# Mutating a nanobody against a zinc ribbon protein

A tyrosine on a loop rich in cysteine and aspartate marks this site on a zinc ribbon domain-containing protein from a Clostridiaceae bacterium. The binder is a 122-residue nanobody, with three binding loops, CDR1 to CDR3, on a supporting framework. All structures and outcomes here are computed predictions, plausible but untested by experiment.

Target: MSQKYILSCNQCNYSSEFKIGKSSNQEAWIEKLKVQIRENRFGEETRLFLENHPDVKINAFWAVYTCPSCGRIRQRVRMRMESAEKSFAYRNYCDDCGARMAQVSDIMHVHCPSCKQPLIVETF

Starting nanobody: QVQLVESGGGSVQPGESLRLSCQASGRLSDFIIVAWYRQAPGKQRELVARIGKNGSTEYGDSAWGRFTISRDNTRNTVYLQMTSLNVEDTAVYYCNGLFIAYGLDPDIKDYWGRGTQVTVSS

Folding the sequences together gives this model.
Amino acid sequence: MSQKYILSCNQCNYSSEFKIGKSSNQEAWIEKLKVQIRENRFGEETRLFLENHPDVKINAFWAVYTCPSCGRIRQRVRMRMESAEKSFAYRNYCDDCGARMAQVSDIMHVHCPSCKQPLIVETF
Amino acid sequence: QVQLVESGGGSVQPGESLRLSCQASGRLSDFIIVAWYRQAPGKQRELVARIGKNGSTEYGDSAWGRFTISRDNTRNTVYLQMTSLNVEDTAVYYCNGLFIAYGLDPDIKDYWGRGTQVTVSS
Repeated sequence: MSQKYILSCNQCNYSSEFKIGKSSNQEAWIEKLKVQIRENRFGEETRLFLENHPDVKINAFWAVYTCPSCGRIRQRVRMRMESAEKSFAYRNYCDDCGARMAQVSDIMHVHCPSCKQPLIVETF
Repeated sequence: QVQLVESGGGSVQPGESLRLSCQASGRLSDFIIVAWYRQAPGKQRELVARIGKNGSTEYGDSAWGRFTISRDNTRNTVYLQMTSLNVEDTAVYYCNGLFIAYGLDPDIKDYWGRGTQVTVSS
């Protein structure tokens, strides 16, 4: 199941909401992802992997990513596809600058993209 | 309307160097990421190198330590400098440009050049 987080800064007006985790209907969500992959919405490399490996198991969940270059914080899909012979890890890139984004391992230790202070984390 | 055109391919001997160019007909800065891929006969296309709009780079395992990607926005061109070439580098090299858009769902669009042949033989 996914959980909702609100990250806010006590020094400025930054506030944003993020989901982390799997869908309450994970099977339906995985089928939606497959449709999006076939529509080339995750790029050609991702589409070709799915097409060439019909036996894949997809492990996907919502995650929070930060850009090490510009500090941007984004909710993205963390997705891994595994077949009997090969694996594919989907790479998330910053939509502002193109740097490879890093998954946040500890949501409690994220910094404000504007003022660099630790963000306050609330769950709902 | 953006086209990507590769050039600089050719035949060289093992140990030699070669510089590939990828020229964009539109603004190169419109691509968030530009990359070089290669495909040898009978193999899947693989990443060689990529460069982001901010200059950040990544290299594929086969290119590590030998190849350098660079971006010249004034010439609208991305370069791949290849050194210490060996027979296993023989492939068609493709330039790839990515637009990245995020709304409710991702929309990542690929643009590909037609490729340039690199052949390394003694």

Numbering runs sequentially along each chain, not by an antibody scheme. Mutations are always in the binder, and each mutant is built on and compared with the template, the best design so far.

## CDR1 and the end of CDR3

The first mutant combines I32V, D107N and I108R. In CDR1, Ile32 grazes target residues Cys94 to Gly98. In CDR3, Asp107 brushes target Arg41, while Ile108 pairs backbones with that arginine and rests on target Phe42. Their predicted effect on binding is to strengthen it, and all three enter the template.

Arg108 keeps the old contacts and adds hydrogen bonds to the target's Tyr90 and Arg91 backbone. Val32 meets target Asp95, while Asn107 stays peripheral. Arginine's polar tip may explain the gain, but no mutation is tested alone.

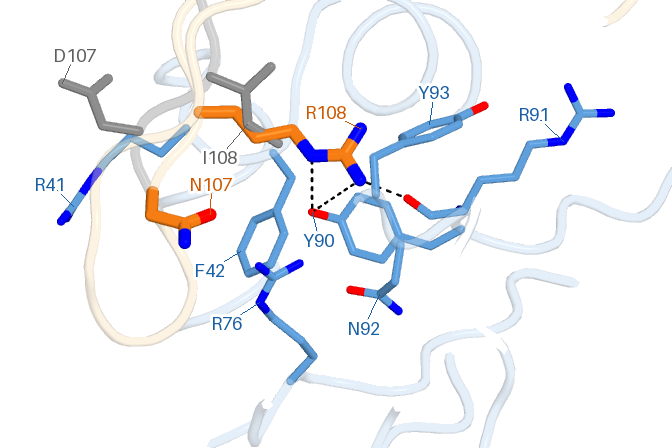
I108R and D107N near target Arg41, Phe42 and Tyr90, with old side chains gray, new ones orange and target residues blue. In every panel, a dashed line is a polar contact in that particular model; the text counts only contacts that most of the models share.

## Charges in CDR2 and the base of CDR3

E58W replaces a CDR2 glutamate that forms salt bridges with target Arg91 and Arg100 and hydrogen-bonds to target Tyr93. This variant of the template is predicted to be a far weaker binder. It has no reliable pose, probably because a bulky, neutral indole cannot pair with the arginines as a carboxylate does.

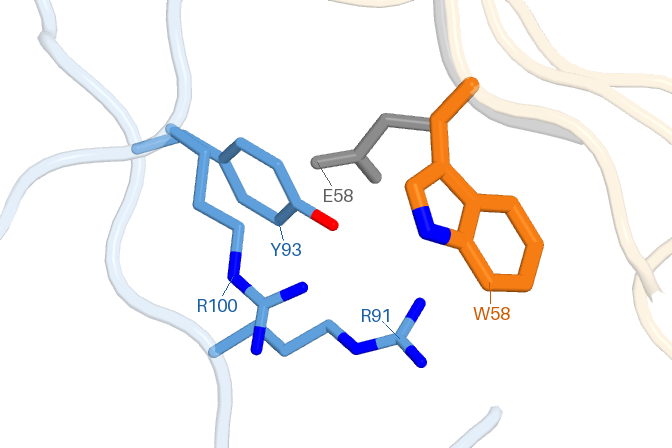
E58W laid onto the template's pose, beside target Arg91, Tyr93 and Arg100.

D110K reverses the charge of a CDR3 aspartate that lies against target Gly43 and Glu44, hydrogen-bonding to the latter's backbone. The mutant's affinity is estimated to be far below the template's. No dependable pose emerges. Lysine looks attractive beside a glutamate, but it cannot accept a backbone hydrogen bond and may be too long here.

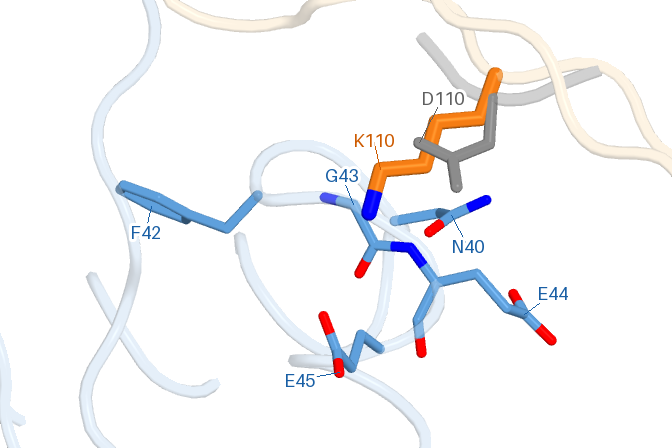
D110K laid onto the template's pose, near target Gly43 and Glu44.

E58R returns to the glutamate that bridges target Arg91 and Arg100. Relative to the template, it greatly weakens the modelled association. The pose is again uncertain, and repulsion between arginines is likely. Both replacements at this position suggest that the negative charge matters.

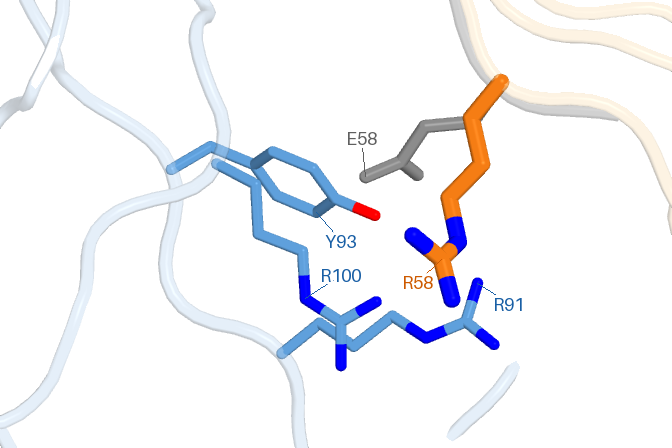
E58R laid onto the template's pose, facing target Arg91, Tyr93 and Arg100.

L98E changes a leucine at the base of CDR3 that has no lasting target contact. What it does to predicted binding is strengthen it, so Glu98 is carried forward.

The glutamate only skims target Gly43 and Glu44. However, binder Tyr37 now packs against that Glu44 and binder Arg45 regains a salt bridge to it, while binder Arg108 exchanges some contacts. The benefit may be indirect, through a reseating of the framework.

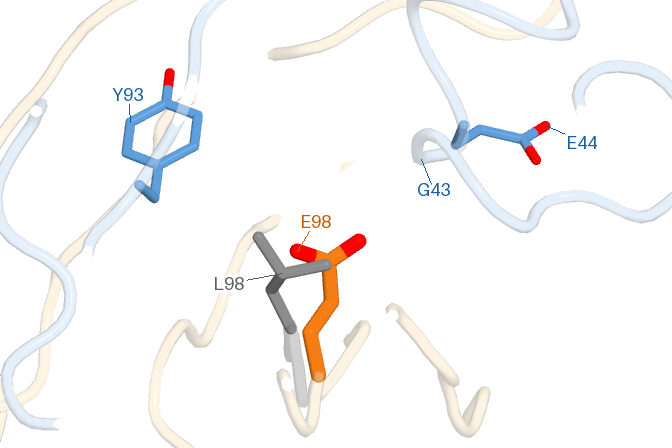
L98E near target Gly43, Glu44 and Tyr93.

## Around target Phe42 and Tyr93

R108Y replaces the arginine that rests on target Phe42 and hydrogen-bonds to its backbone and to target Tyr90. The mutant is expected to be a much weaker binder than the template.

Tyr108 lies along target Arg41 to Gly43 and keeps the Tyr90 bond, but loses the one to Phe42's backbone. A rigid ring may fit this backbone less well than a flexible hydrogen-bond donor.

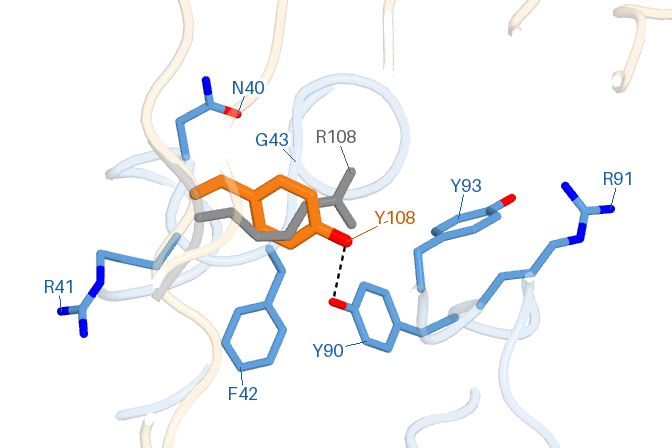
R108Y among target Arg41, Phe42, Gly43 and Tyr90.

R50F, N54D and R108K come together. In CDR2, Arg50 forms a salt bridge with target Glu45 and both packs against and hydrogen-bonds to target Tyr93, while Asn54 pairs backbones with target Cys97. Binder Arg108 holds target Phe42 and Tyr90. Estimated affinity is far lower than the template's.

The mutant cannot be placed with confidence. Losing Arg50's polar contacts is one plausible cause, though any of the three mutations could contribute.

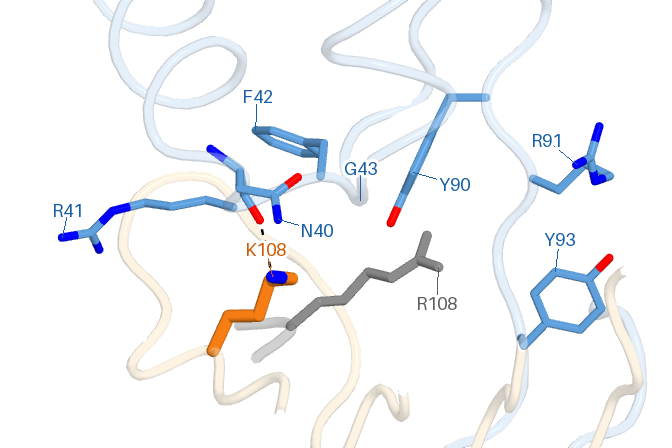
R108K near target Arg41, Phe42 and Tyr90.

R50F is next paired with P106E, changing both the partner of target Glu45 and Tyr93 and a CDR3 proline nestled against target Gln36, Arg41 and Phe42. Compared with the template, the pair sharply weakens the predicted association. No trustworthy pose results. The shared R50F is a suspect, but glutamate may also sacrifice proline's packing.

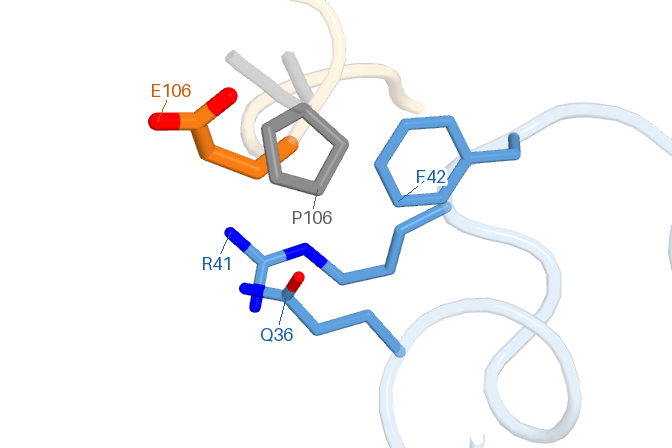
P106E beside target Gln36, Arg41 and Phe42.

## The margins of CDR2 and CDR3

L104P alters a mid-CDR3 leucine with no consistent target contact. Its computed effect is to strengthen binding, and Pro104 joins the template. The proline only brushes target Trp62 and Gln75, so contacts do not explain the gain. Its ring may restrict the loop to a useful shape.

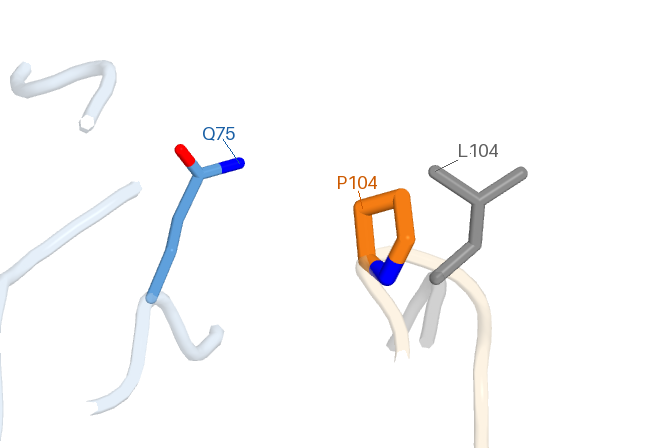
L104P near target Gln75.

G52H adds a side chain to a CDR2 glycine that lightly touches target Cys97 and Gly98. This variant of the template is modelled as a weaker binder.

His52 packs against target Tyr93 and hydrogen-bonds to the target's Gly98 backbone. Despite some gains elsewhere, binder Arg50 loses its hold on that tyrosine, and binder Lys53 its backbone pairing with target Cys97. The added bulk seems to displace better interactions than it supplies.

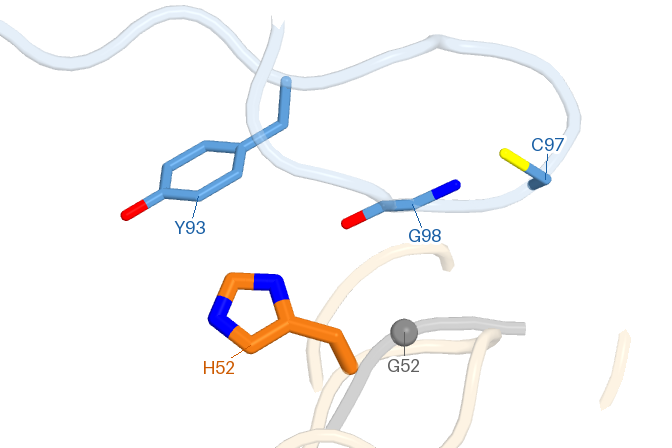
G52H beside target Tyr93, Cys97 and Gly98.

F99K replaces a CDR3 phenylalanine that makes no persistent contact with the target. The mutant's affinity is estimated to be lower than the template's.

Lys99 makes none either, yet contacts shift along the loop, and binder Ile100 leaves target Tyr93 and Asp95. The phenylalanine may support CDR3 from within the nanobody.

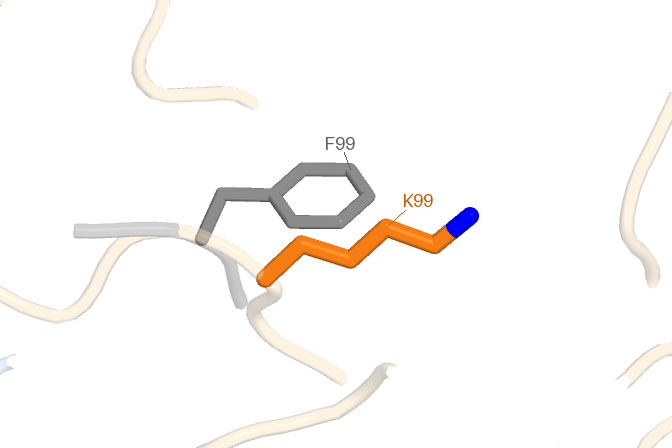
F99K, with no target residue close enough to be drawn.

## The middle of CDR3

R50Y and Y102H change the arginine that engages target Glu45 and Tyr93, and a CDR3 tyrosine leaning on target Arg74. Relative to the template, they greatly weaken the computed association.

Tyr50 still packs against target Tyr93 but lacks the salt bridge and hydrogen bond. His102 moves over to target Phe42, Gly43, Tyr90 and Tyr93, and binder Ile100 loses its packing. Either the missing polar contacts or the rearranged loop could be responsible.

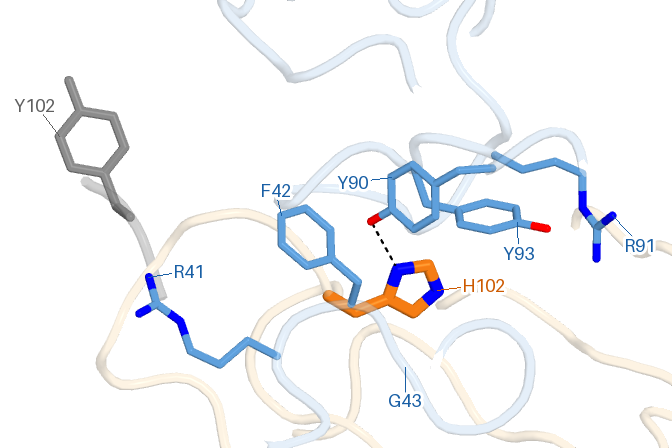
Y102H with the template laid onto the new pose, near target Phe42, Tyr90 and Tyr93.

D105G removes a CDR3 side chain that has no stable target partner in this template. What it does to predicted binding is leave it about as is, and Asp105 stays. Gly105 merely grazes target Trp62, and the aspartate side chain appears to contribute little.

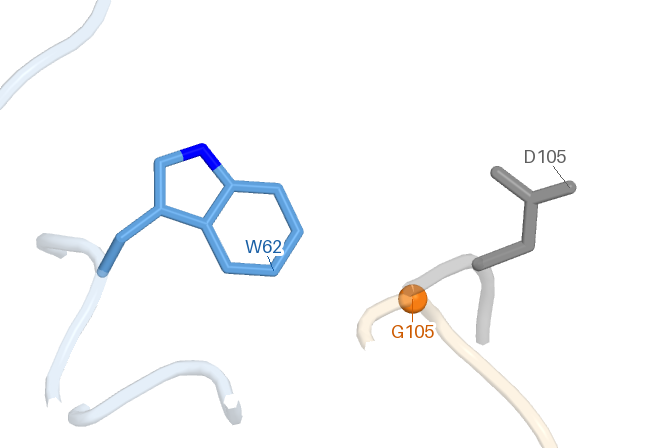
D105G near target Trp62.

Y102D and P106Y replace the tyrosine on target Arg74 and the proline against target Gln36, Arg41 and Phe42. This mutant is predicted to be a stronger binder than the template, and takes its place.

Asp102 forms salt bridges with target Arg74 and Arg76, despite the like charge of target Asp95 nearby. Tyr106 packs against target Phe42 and Arg76 and hydrogen-bonds to target Tyr90, while its backbone bonds to target Arg41. Charge pairing and aromatic packing may both help, but their shares cannot be separated.

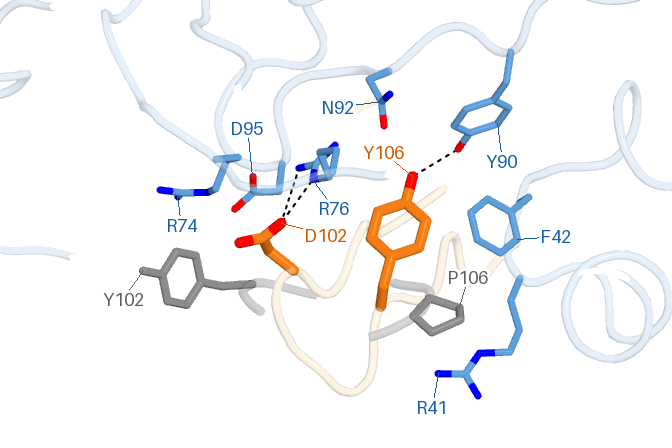
P106Y and Y102D among target Phe42, Arg74, Arg76, Tyr90 and Asp95.

## Along the target's cysteine loop

I33R replaces a CDR1 isoleucine that sits against target Tyr93. Affinity is estimated to fall far below the template's.

Arg33 keeps that contact and reaches target Gly98, but framework residues Tyr37 and Leu47 come away from target Glu45. A long, charged side chain in place of a compact, nonpolar one may unseat the binder.

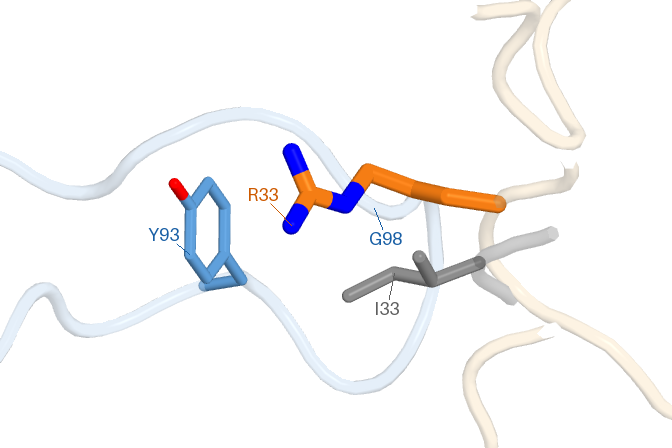
I33R beside target Tyr93 and Gly98.

R50G, K53T and D102N alter the arginine on target Glu45 and Tyr93, the CDR2 lysine that pairs backbones with target Cys97, and the aspartate bridging target Arg74 and Arg76. Relative to the template, they severely weaken the predicted association. No convincing pose is found. Removing charges from two sets of salt bridges is a likely cause, though the individual effects are unknown.

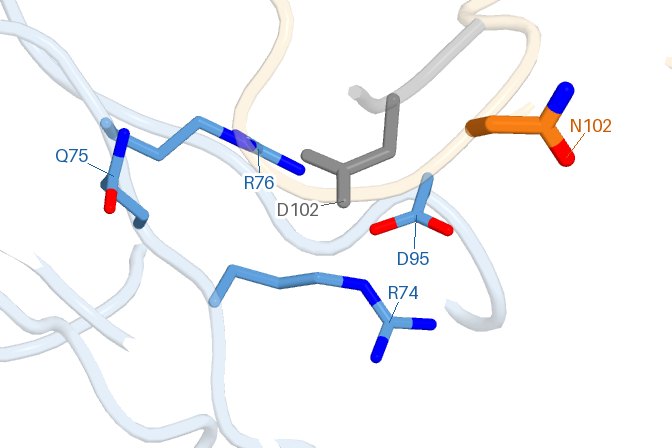
D102N laid onto the template's pose, near target Arg74, Arg76 and Asp95.

## The whole interface

The best design carries I32V, L98E, Y102D, L104P, P106Y, D107N and I108R, and is predicted to bind far better than the starting nanobody.

Final nanobody: QVQLVESGGGSVQPGESLRLSCQASGRLSDFVIVAWYRQAPGKQRELVARIGKNGSTEYGDSAWGRFTISRDNTRNTVYLQMTSLNVEDTAVYYCNGEFIADGPDYNRKDYWGRGTQVTVSS

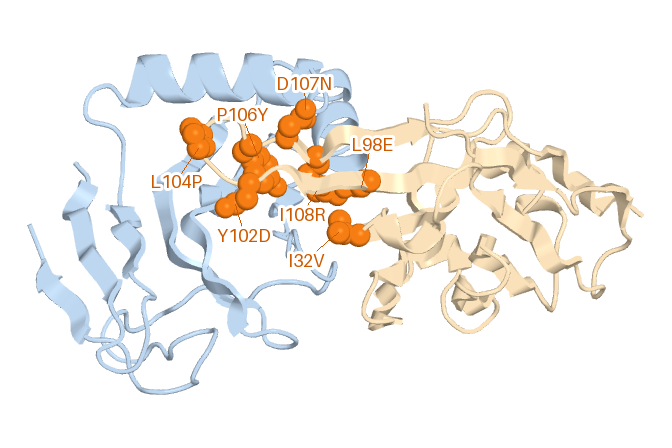
The final complex, with the target pale blue, the binder pale orange and side chains that differ from the start as orange spheres.

The predictions favor surrounding target Tyr93 with nonpolar binder residues Ile33 and Ile100 and charged ones, Arg50 and Glu58. They favor acids opposite the target's arginine pairs: binder Glu58 for Arg91 and Arg100, and binder Asp102 for Arg74 and Arg76. At target Phe42 and Tyr90, the preferred side chains both pack and hydrogen-bond, as binder Tyr106 and Arg108 do. Backbone pairing with target Arg41 and Cys97, and framework contacts with target Glu44 and Glu45, round out the site. Binder Glu98, Phe99 and Pro104 are favored despite little or no direct contact.

The predictions disfavor losing the acid at binder position 58, adding bulk at 52, placing tyrosine at 108, or introducing positive charge at 33, 99 or 110. Every mutant lacking Arg50 also fares much worse in the model, although the evidence for positions 50, 102 and 106 comes only from combined mutations.